# Fitting a nanobody to a DUF4258 protein

How does a binder cover exposed hydrophobic side chains while accommodating the polar groups beside them? That is the problem posed by this site on a DUF4258 domain-containing protein from Candidatus Melainabacteria bacterium. The surface is largely helical, and mixes leucine, valine and aromatic rings with hydroxyl, amide and charged groups.

Target sequence: MDFSSIDFRLHAVQRMYERGITTVDVKEVMKNGKIIEQYLDDKPFPSYLISGFINEKSLHIVVAIDNKTKKAIIITVYEPDPKLWQAGFEKRR

Starting nanobody (VHH): QVQLQESGGGLVQPGGSLRLSCAASGSTSSIILTGWYRQVPGKERELVATITDDGVTAFADSARGRFTISRGNAKNTVYLQMNNLKPEDTAVYYCWSKSYSGGYSSTWGQGTQVTVSS

All structures and binding outcomes here are computer predictions, with none measured at the bench. Numbering runs sequentially along each chain, not by an antibody scheme.

Initially, binder residues I32, L33, T52 and K98 gather around target Y17, while L47, T50 and A58 meet target L10. Binder D54 and V56 lie against target T23. Every substitution is in the nanobody, and each mutant is compared with the current lead, beginning with the starting design.

## I32S and K98D

Problem: Briefly, what do I32S and K98D do to predicted binding?

Solution: They impair it. I32 in CDR1 and K98 in CDR3 both rest against target Y17, and K98 also hydrogen-bonds to its backbone. The mutant cannot be placed reliably. Lost ring packing or the charge reversal could be responsible, but the two are not separated.

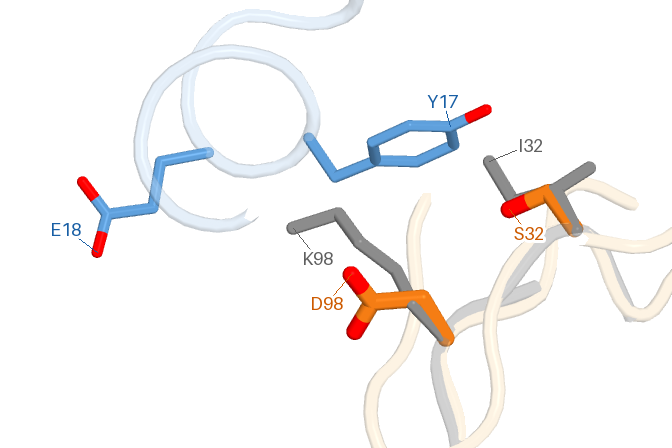
I32S and K98D overlaid on the earlier pose near target Y17 and E18, with old side chains gray, new ones orange and target residues blue. Here and below, any dashes link polar atoms that lie close in one sampled model; some don't hold up in repeat predictions, and the text doesn't count them.

## T50I and F59E

Problem: Would the T50I, F59E mutant be expected to bind better or worse than the current lead?

Solution: Better, and it becomes the lead. In CDR2, T50 touches target L10, whereas isoleucine reaches V13 too, plausibly suiting this hydrophobic patch. Position 59 only grazes target L10 either way. Binder D54 gains contact with target V24, and binder L33 loses target V13. This pair alone cannot show which substitution matters.

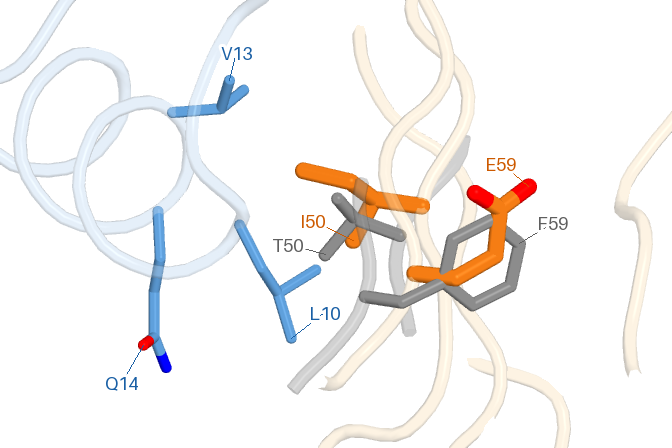
T50I and F59E beside target L10, V13 and Q14.

## A58S

Problem: Does A58S sacrifice predicted binding strength?

Solution: Yes. A58 in CDR2 sits against target L10. Serine keeps that contact and adds hydrogen bonds to the backbone of target F8 and L10, but binder D54 loses target V24. The new bonds may not repay the cost of stripping water from a hydroxyl.

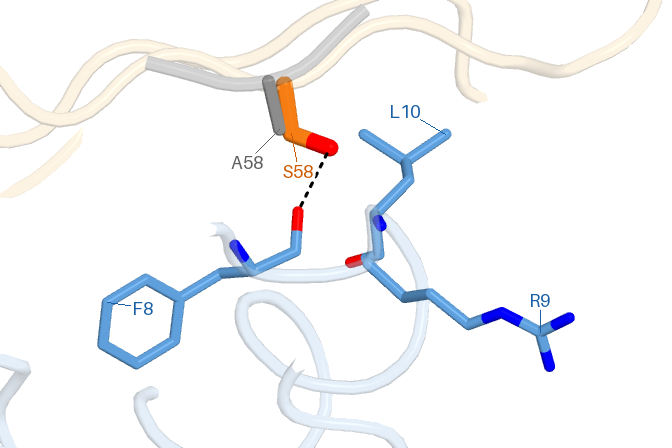
A58S beside target F8, R9 and L10.

## I32T and V56H

Problem: Do I32T and V56H help or hurt predicted binding?

Solution: They hurt badly. I32 covers target Y17, and V56 in CDR2 nestles against target F8 and T23. With both made more polar, the model finds no dependable arrangement, and either could be at fault.

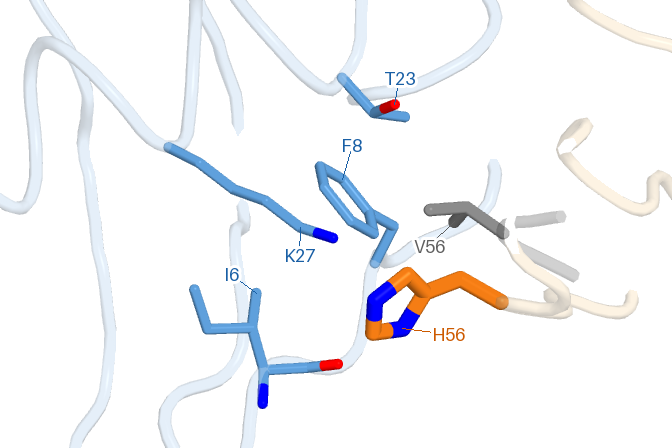
V56H near target I6, F8, T23 and K27.

## V56H

Problem: Would V56H alone be a predicted gain or loss for binding?

Solution: A large loss. Even with I32 intact, the binding position becomes uncertain. A larger, polar imidazole probably fits poorly where valine meets target F8 and T23.

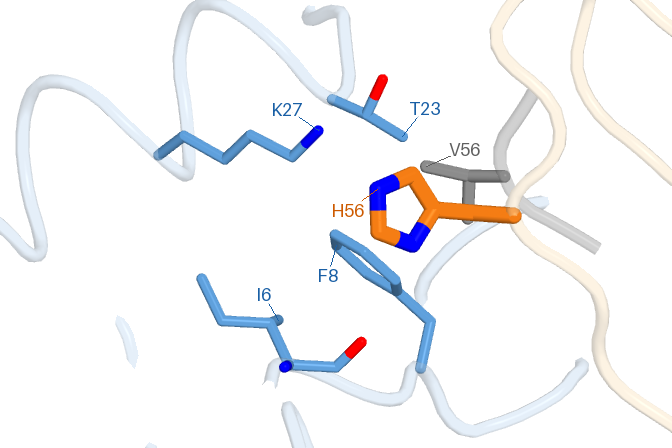
V56H with target I6, F8, T23 and K27.

## I50T and A58S

Problem: In brief, how do I50T and A58S affect modelled binding?

Solution: They impair it, and no trustworthy complex emerges. Both put hydroxyls where the lead presents hydrocarbon to target L10, and I50 also covers target V13. A58S is already unfavorable alone, so the share due to I50T is unclear.

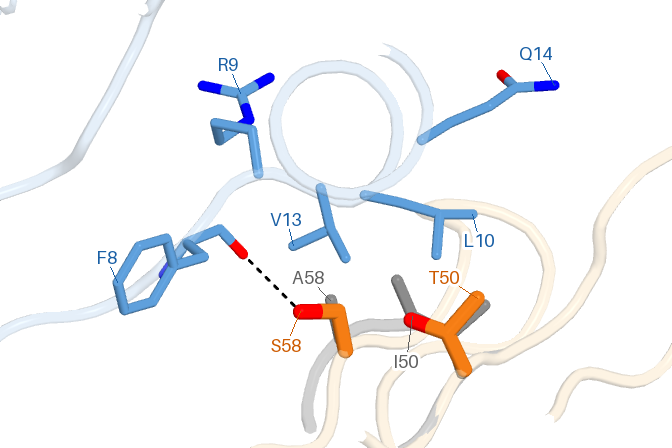
I50T and A58S near target F8, L10 and V13.

## V56S

Problem: Should the V56S mutant bind better or worse than the current lead?

Solution: Far worse, by prediction, with no settled placement. Serine is small, so bulk cannot be the whole story at this position. Like histidine, it probably fails to replace valine's nonpolar contact with target F8 and T23.

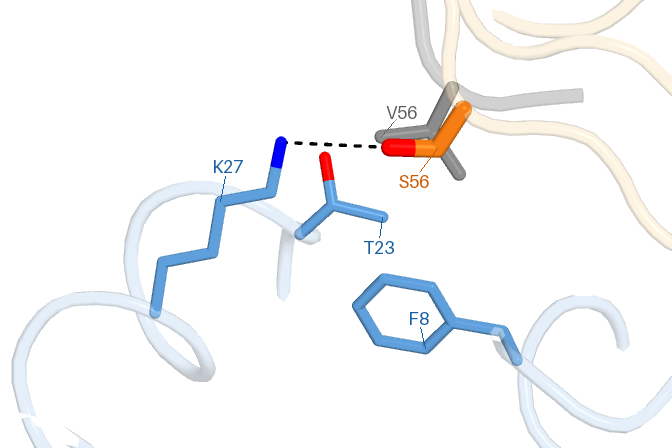
V56S near target F8, T23 and K27.

## Y100D

Problem: Does Y100D give up computed binding strength?

Solution: Yes, a great deal. Y100 in CDR3 has no persistent contact with the target, yet aspartate leaves the complex poorly defined. Contacts do not explain this, though a change in loop shape or charge might.

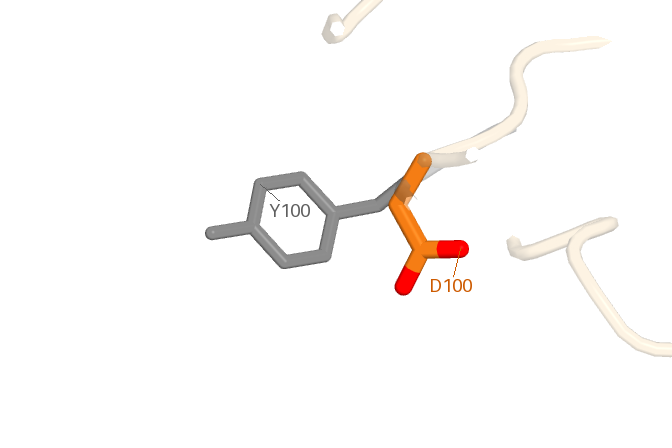
Y100D overlaid on the earlier pose, with no target residue close enough to draw.

## Y104F

Problem: Is Y104F predicted to help or hurt binding?

Solution: It hurts. Either ring at this CDR3 position just brushes target G20. Elsewhere, binder D54 loses the salt bridge it makes to target K27 in the lead, though how removing a hydroxyl would cause that is unclear.

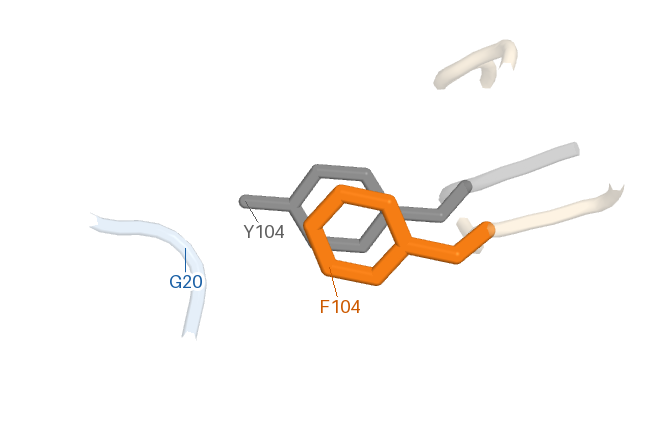
Y104F beside target G20.

## I32M and V56N

Problem: Would I32M with V56N be a gain or a loss for modelled binding?

Solution: A large loss, without a reliable binding geometry. Methionine keeps position 32 hydrophobic, where isoleucine meets target Y17, while asparagine replaces the valine against target F8 and T23. The result fits a dislike of polar residues at 56, but I32M may contribute.

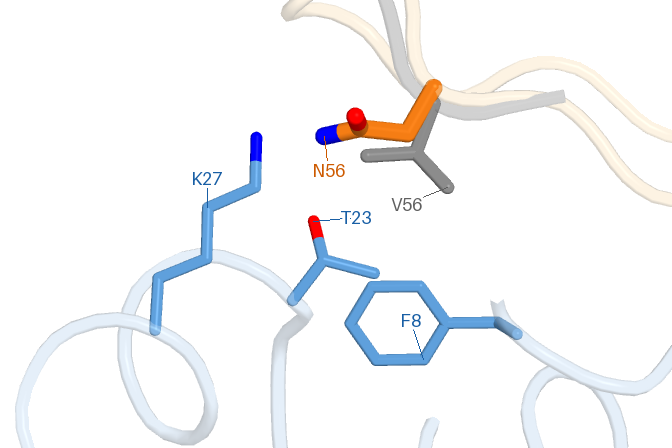
V56N overlaid on the earlier pose near target F8, T23 and K27.

## T52Q and K98F

Problem: Briefly, what is the predicted effect of T52Q and K98F on binding?

Solution: They impair it severely, and the mutant's placement is unresolved. T52 in CDR2 lies against target Y17, whose backbone accepts a hydrogen bond from K98. Glutamine may crowd the ring, and phenylalanine's side chain cannot donate that bond. Neither effect is isolated.

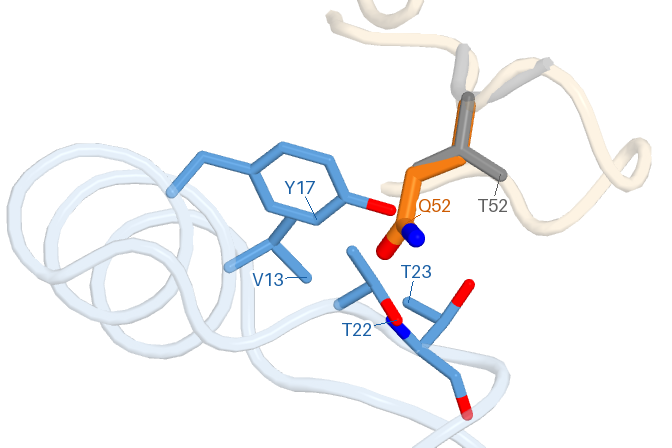
T52Q overlaid on the earlier pose near target V13, Y17 and T23.

## G103R

Problem: Would the G103R mutant be expected to bind better or worse than the current lead?

Solution: Better, so R103 joins I50 and E59 in the lead. Neither glycine nor arginine at this CDR3 position holds a lasting target contact, leaving the gain unexplained. Replacing glycine could stiffen the loop, but that is conjecture.

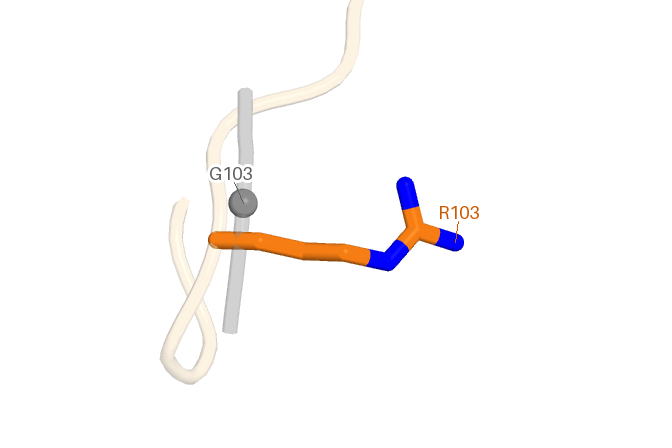
G103R, with no target residue close enough to draw.

## I50T

Problem: Does I50T alone sacrifice predicted binding strength?

Solution: Yes, heavily. Isoleucine spans target L10 and V13, while threonine retains only L10. This reversal isolates position 50 and suggests that hydrophobic coverage of both residues matters.

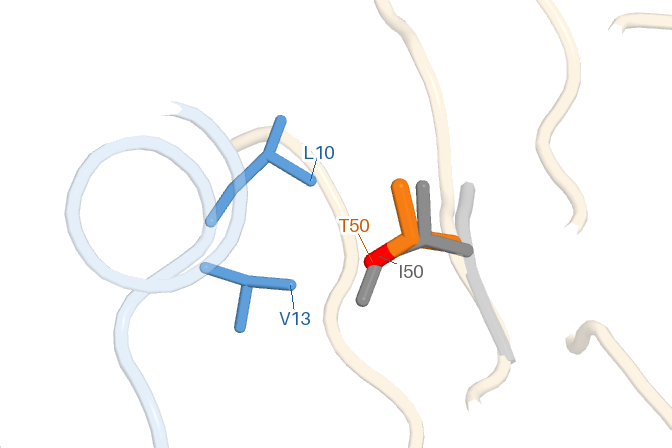
I50T beside target L10 and V13.

## T52P and D54E

Problem: Do T52P and D54E help or hurt computed binding?

Solution: They hurt greatly, leaving no convincing complex. T52 touches target Y17. D54, also in CDR2, hydrogen-bonds to target T23, rests on V24 and pairs with K27. Proline could distort the loop, or the longer glutamate could misplace the charge.

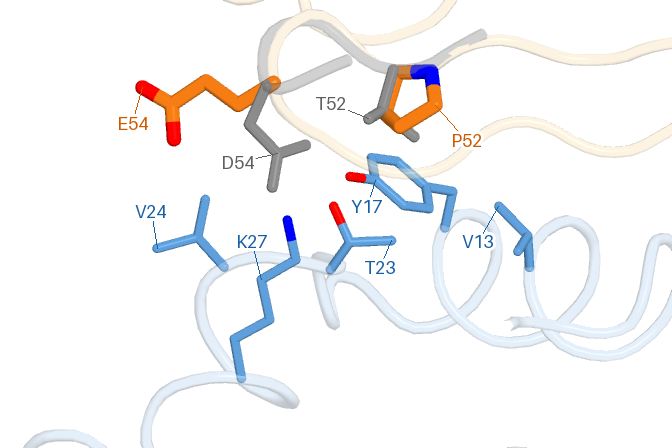
T52P and D54E overlaid on the earlier pose near target Y17, T23, V24 and K27.

## L33Y

Problem: Would L33Y be a predicted gain or loss for binding?

Solution: A large loss. Leucine and tyrosine at this CDR1 position both lie against target Y17, so the contacts give no clear reason. The larger, rigid ring may be harder to accommodate.

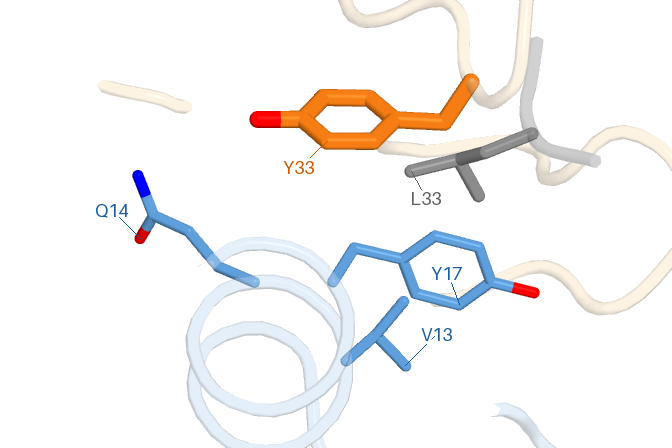
L33Y beside target V13, Q14 and Y17.

## Y104F alongside R103

Problem: Briefly, what does Y104F do to predicted binding with R103 present?

Solution: It impairs it. Phenylalanine settles against target G20, which tyrosine only skims, yet the closer contact brings no benefit. Two backgrounds now suggest that the hydroxyl matters, although no hydrogen bond to the target accounts for it.

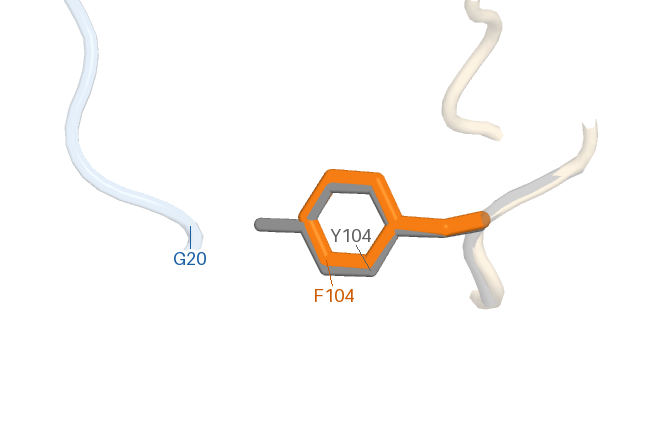
Y104F next to target G20.

## Y104L

Problem: Should the Y104L mutant bind better or worse than the current lead?

Solution: Worse, in the model. Tyrosine grazes target G20, and leucine makes only glancing contact with target Y17, E18 and G20. Binder K98 gains packing on target Y17 but loses its hydrogen bond to that backbone. Tyrosine may help organize CDR3 in a way neither replacement does.

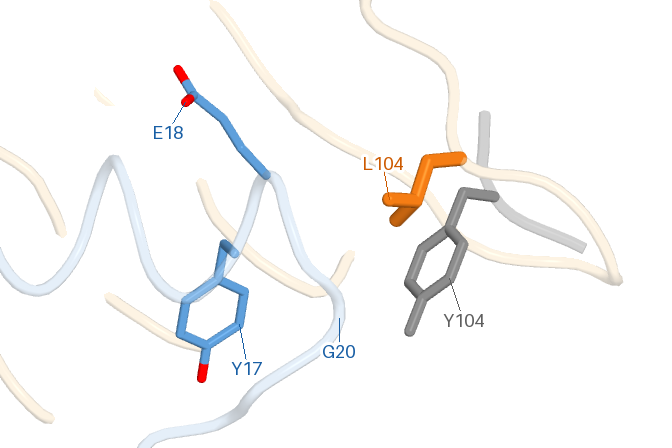
Y104L near target Y17, E18 and G20.

## D54F

Problem: Does D54F cost predicted binding strength?

Solution: Yes, a great deal, and the binding position becomes uncertain. Phenylalanine's ring can make neither aspartate's hydrogen bond to target T23 nor its salt bridge to K27. This spot appears to need polar partnership more than hydrophobic bulk.

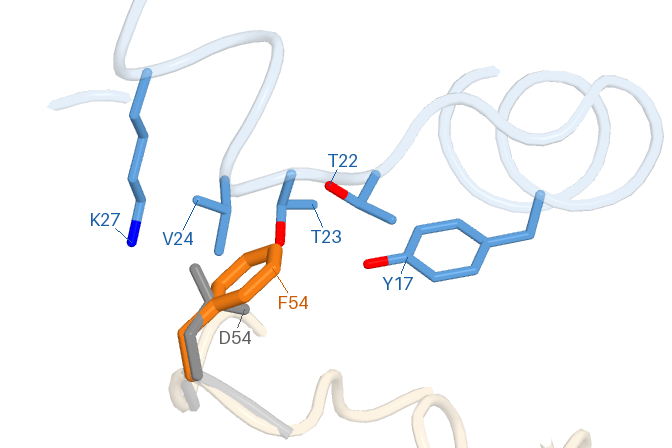
D54F overlaid on the earlier pose near target T23, V24 and K27.

## I50L

Problem: Is I50L expected to help or hurt binding?

Solution: It helps, and this mutant takes the lead. Leucine keeps isoleucine's contacts with target L10 and V13 and adds Q14. The two are isomers, so the advantage probably comes from shape, with leucine branching farther from the backbone.

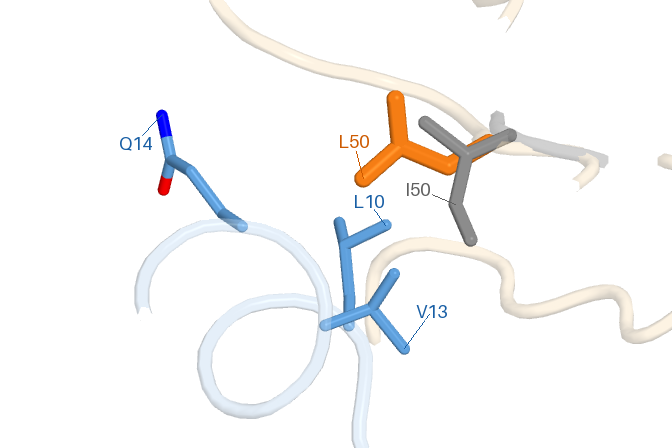
I50L beside target L10, V13 and Q14.

## What this target wants

The best design carries T50L, F59E and G103R. It is predicted to bind far better than the starting nanobody, with a confidently modelled interface.

Final sequence: QVQLQESGGGLVQPGGSLRLSCAASGSTSSIILTGWYRQVPGKERELVALITDDGVTAEADSARGRFTISRGNAKNTVYLQMNNLKPEDTAVYYCWSKSYSGRYSSTWGQGTQVTVSS

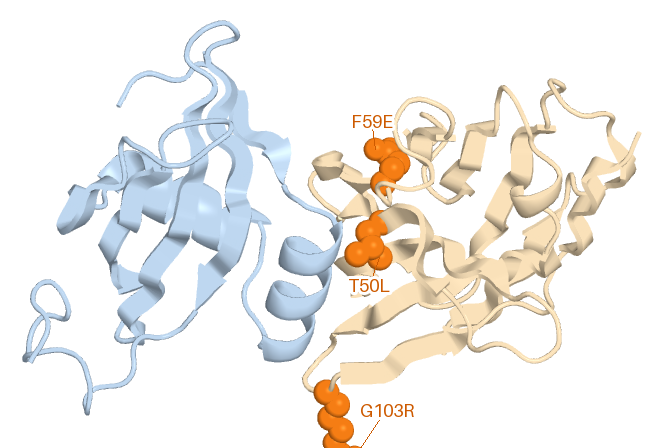
The final complex, with the target pale blue, the binder pale orange and side chains that differ from the start shown as orange spheres.

The predictions favor nonpolar cover for target L10 and V13. Binder position 50 does best with leucine, then isoleucine, then threonine. Framework L47 lies against target L10 and Q14, and position 58 prefers alanine to serine despite serine's extra hydrogen bonds. Against target F8 and T23, binder position 56 favors valine over the polar residues tried. Next to it, D54 supplies the acid for target T23 and K27.

Around target Y17, the predictions support keeping binder I32, L33 and T52 for packing and K98 for its hydrogen bond to the backbone, though only L33 is tested alone. In CDR3 they favor Y100, R103 and Y104 despite little or no target contact. E59 is carried along without a separate test.

The modelled results argue against polar side chains at binder positions 50, 56 and 58, aromatic replacements at 33 and 54, and giving up the CDR3 tyrosines at 100 and 104.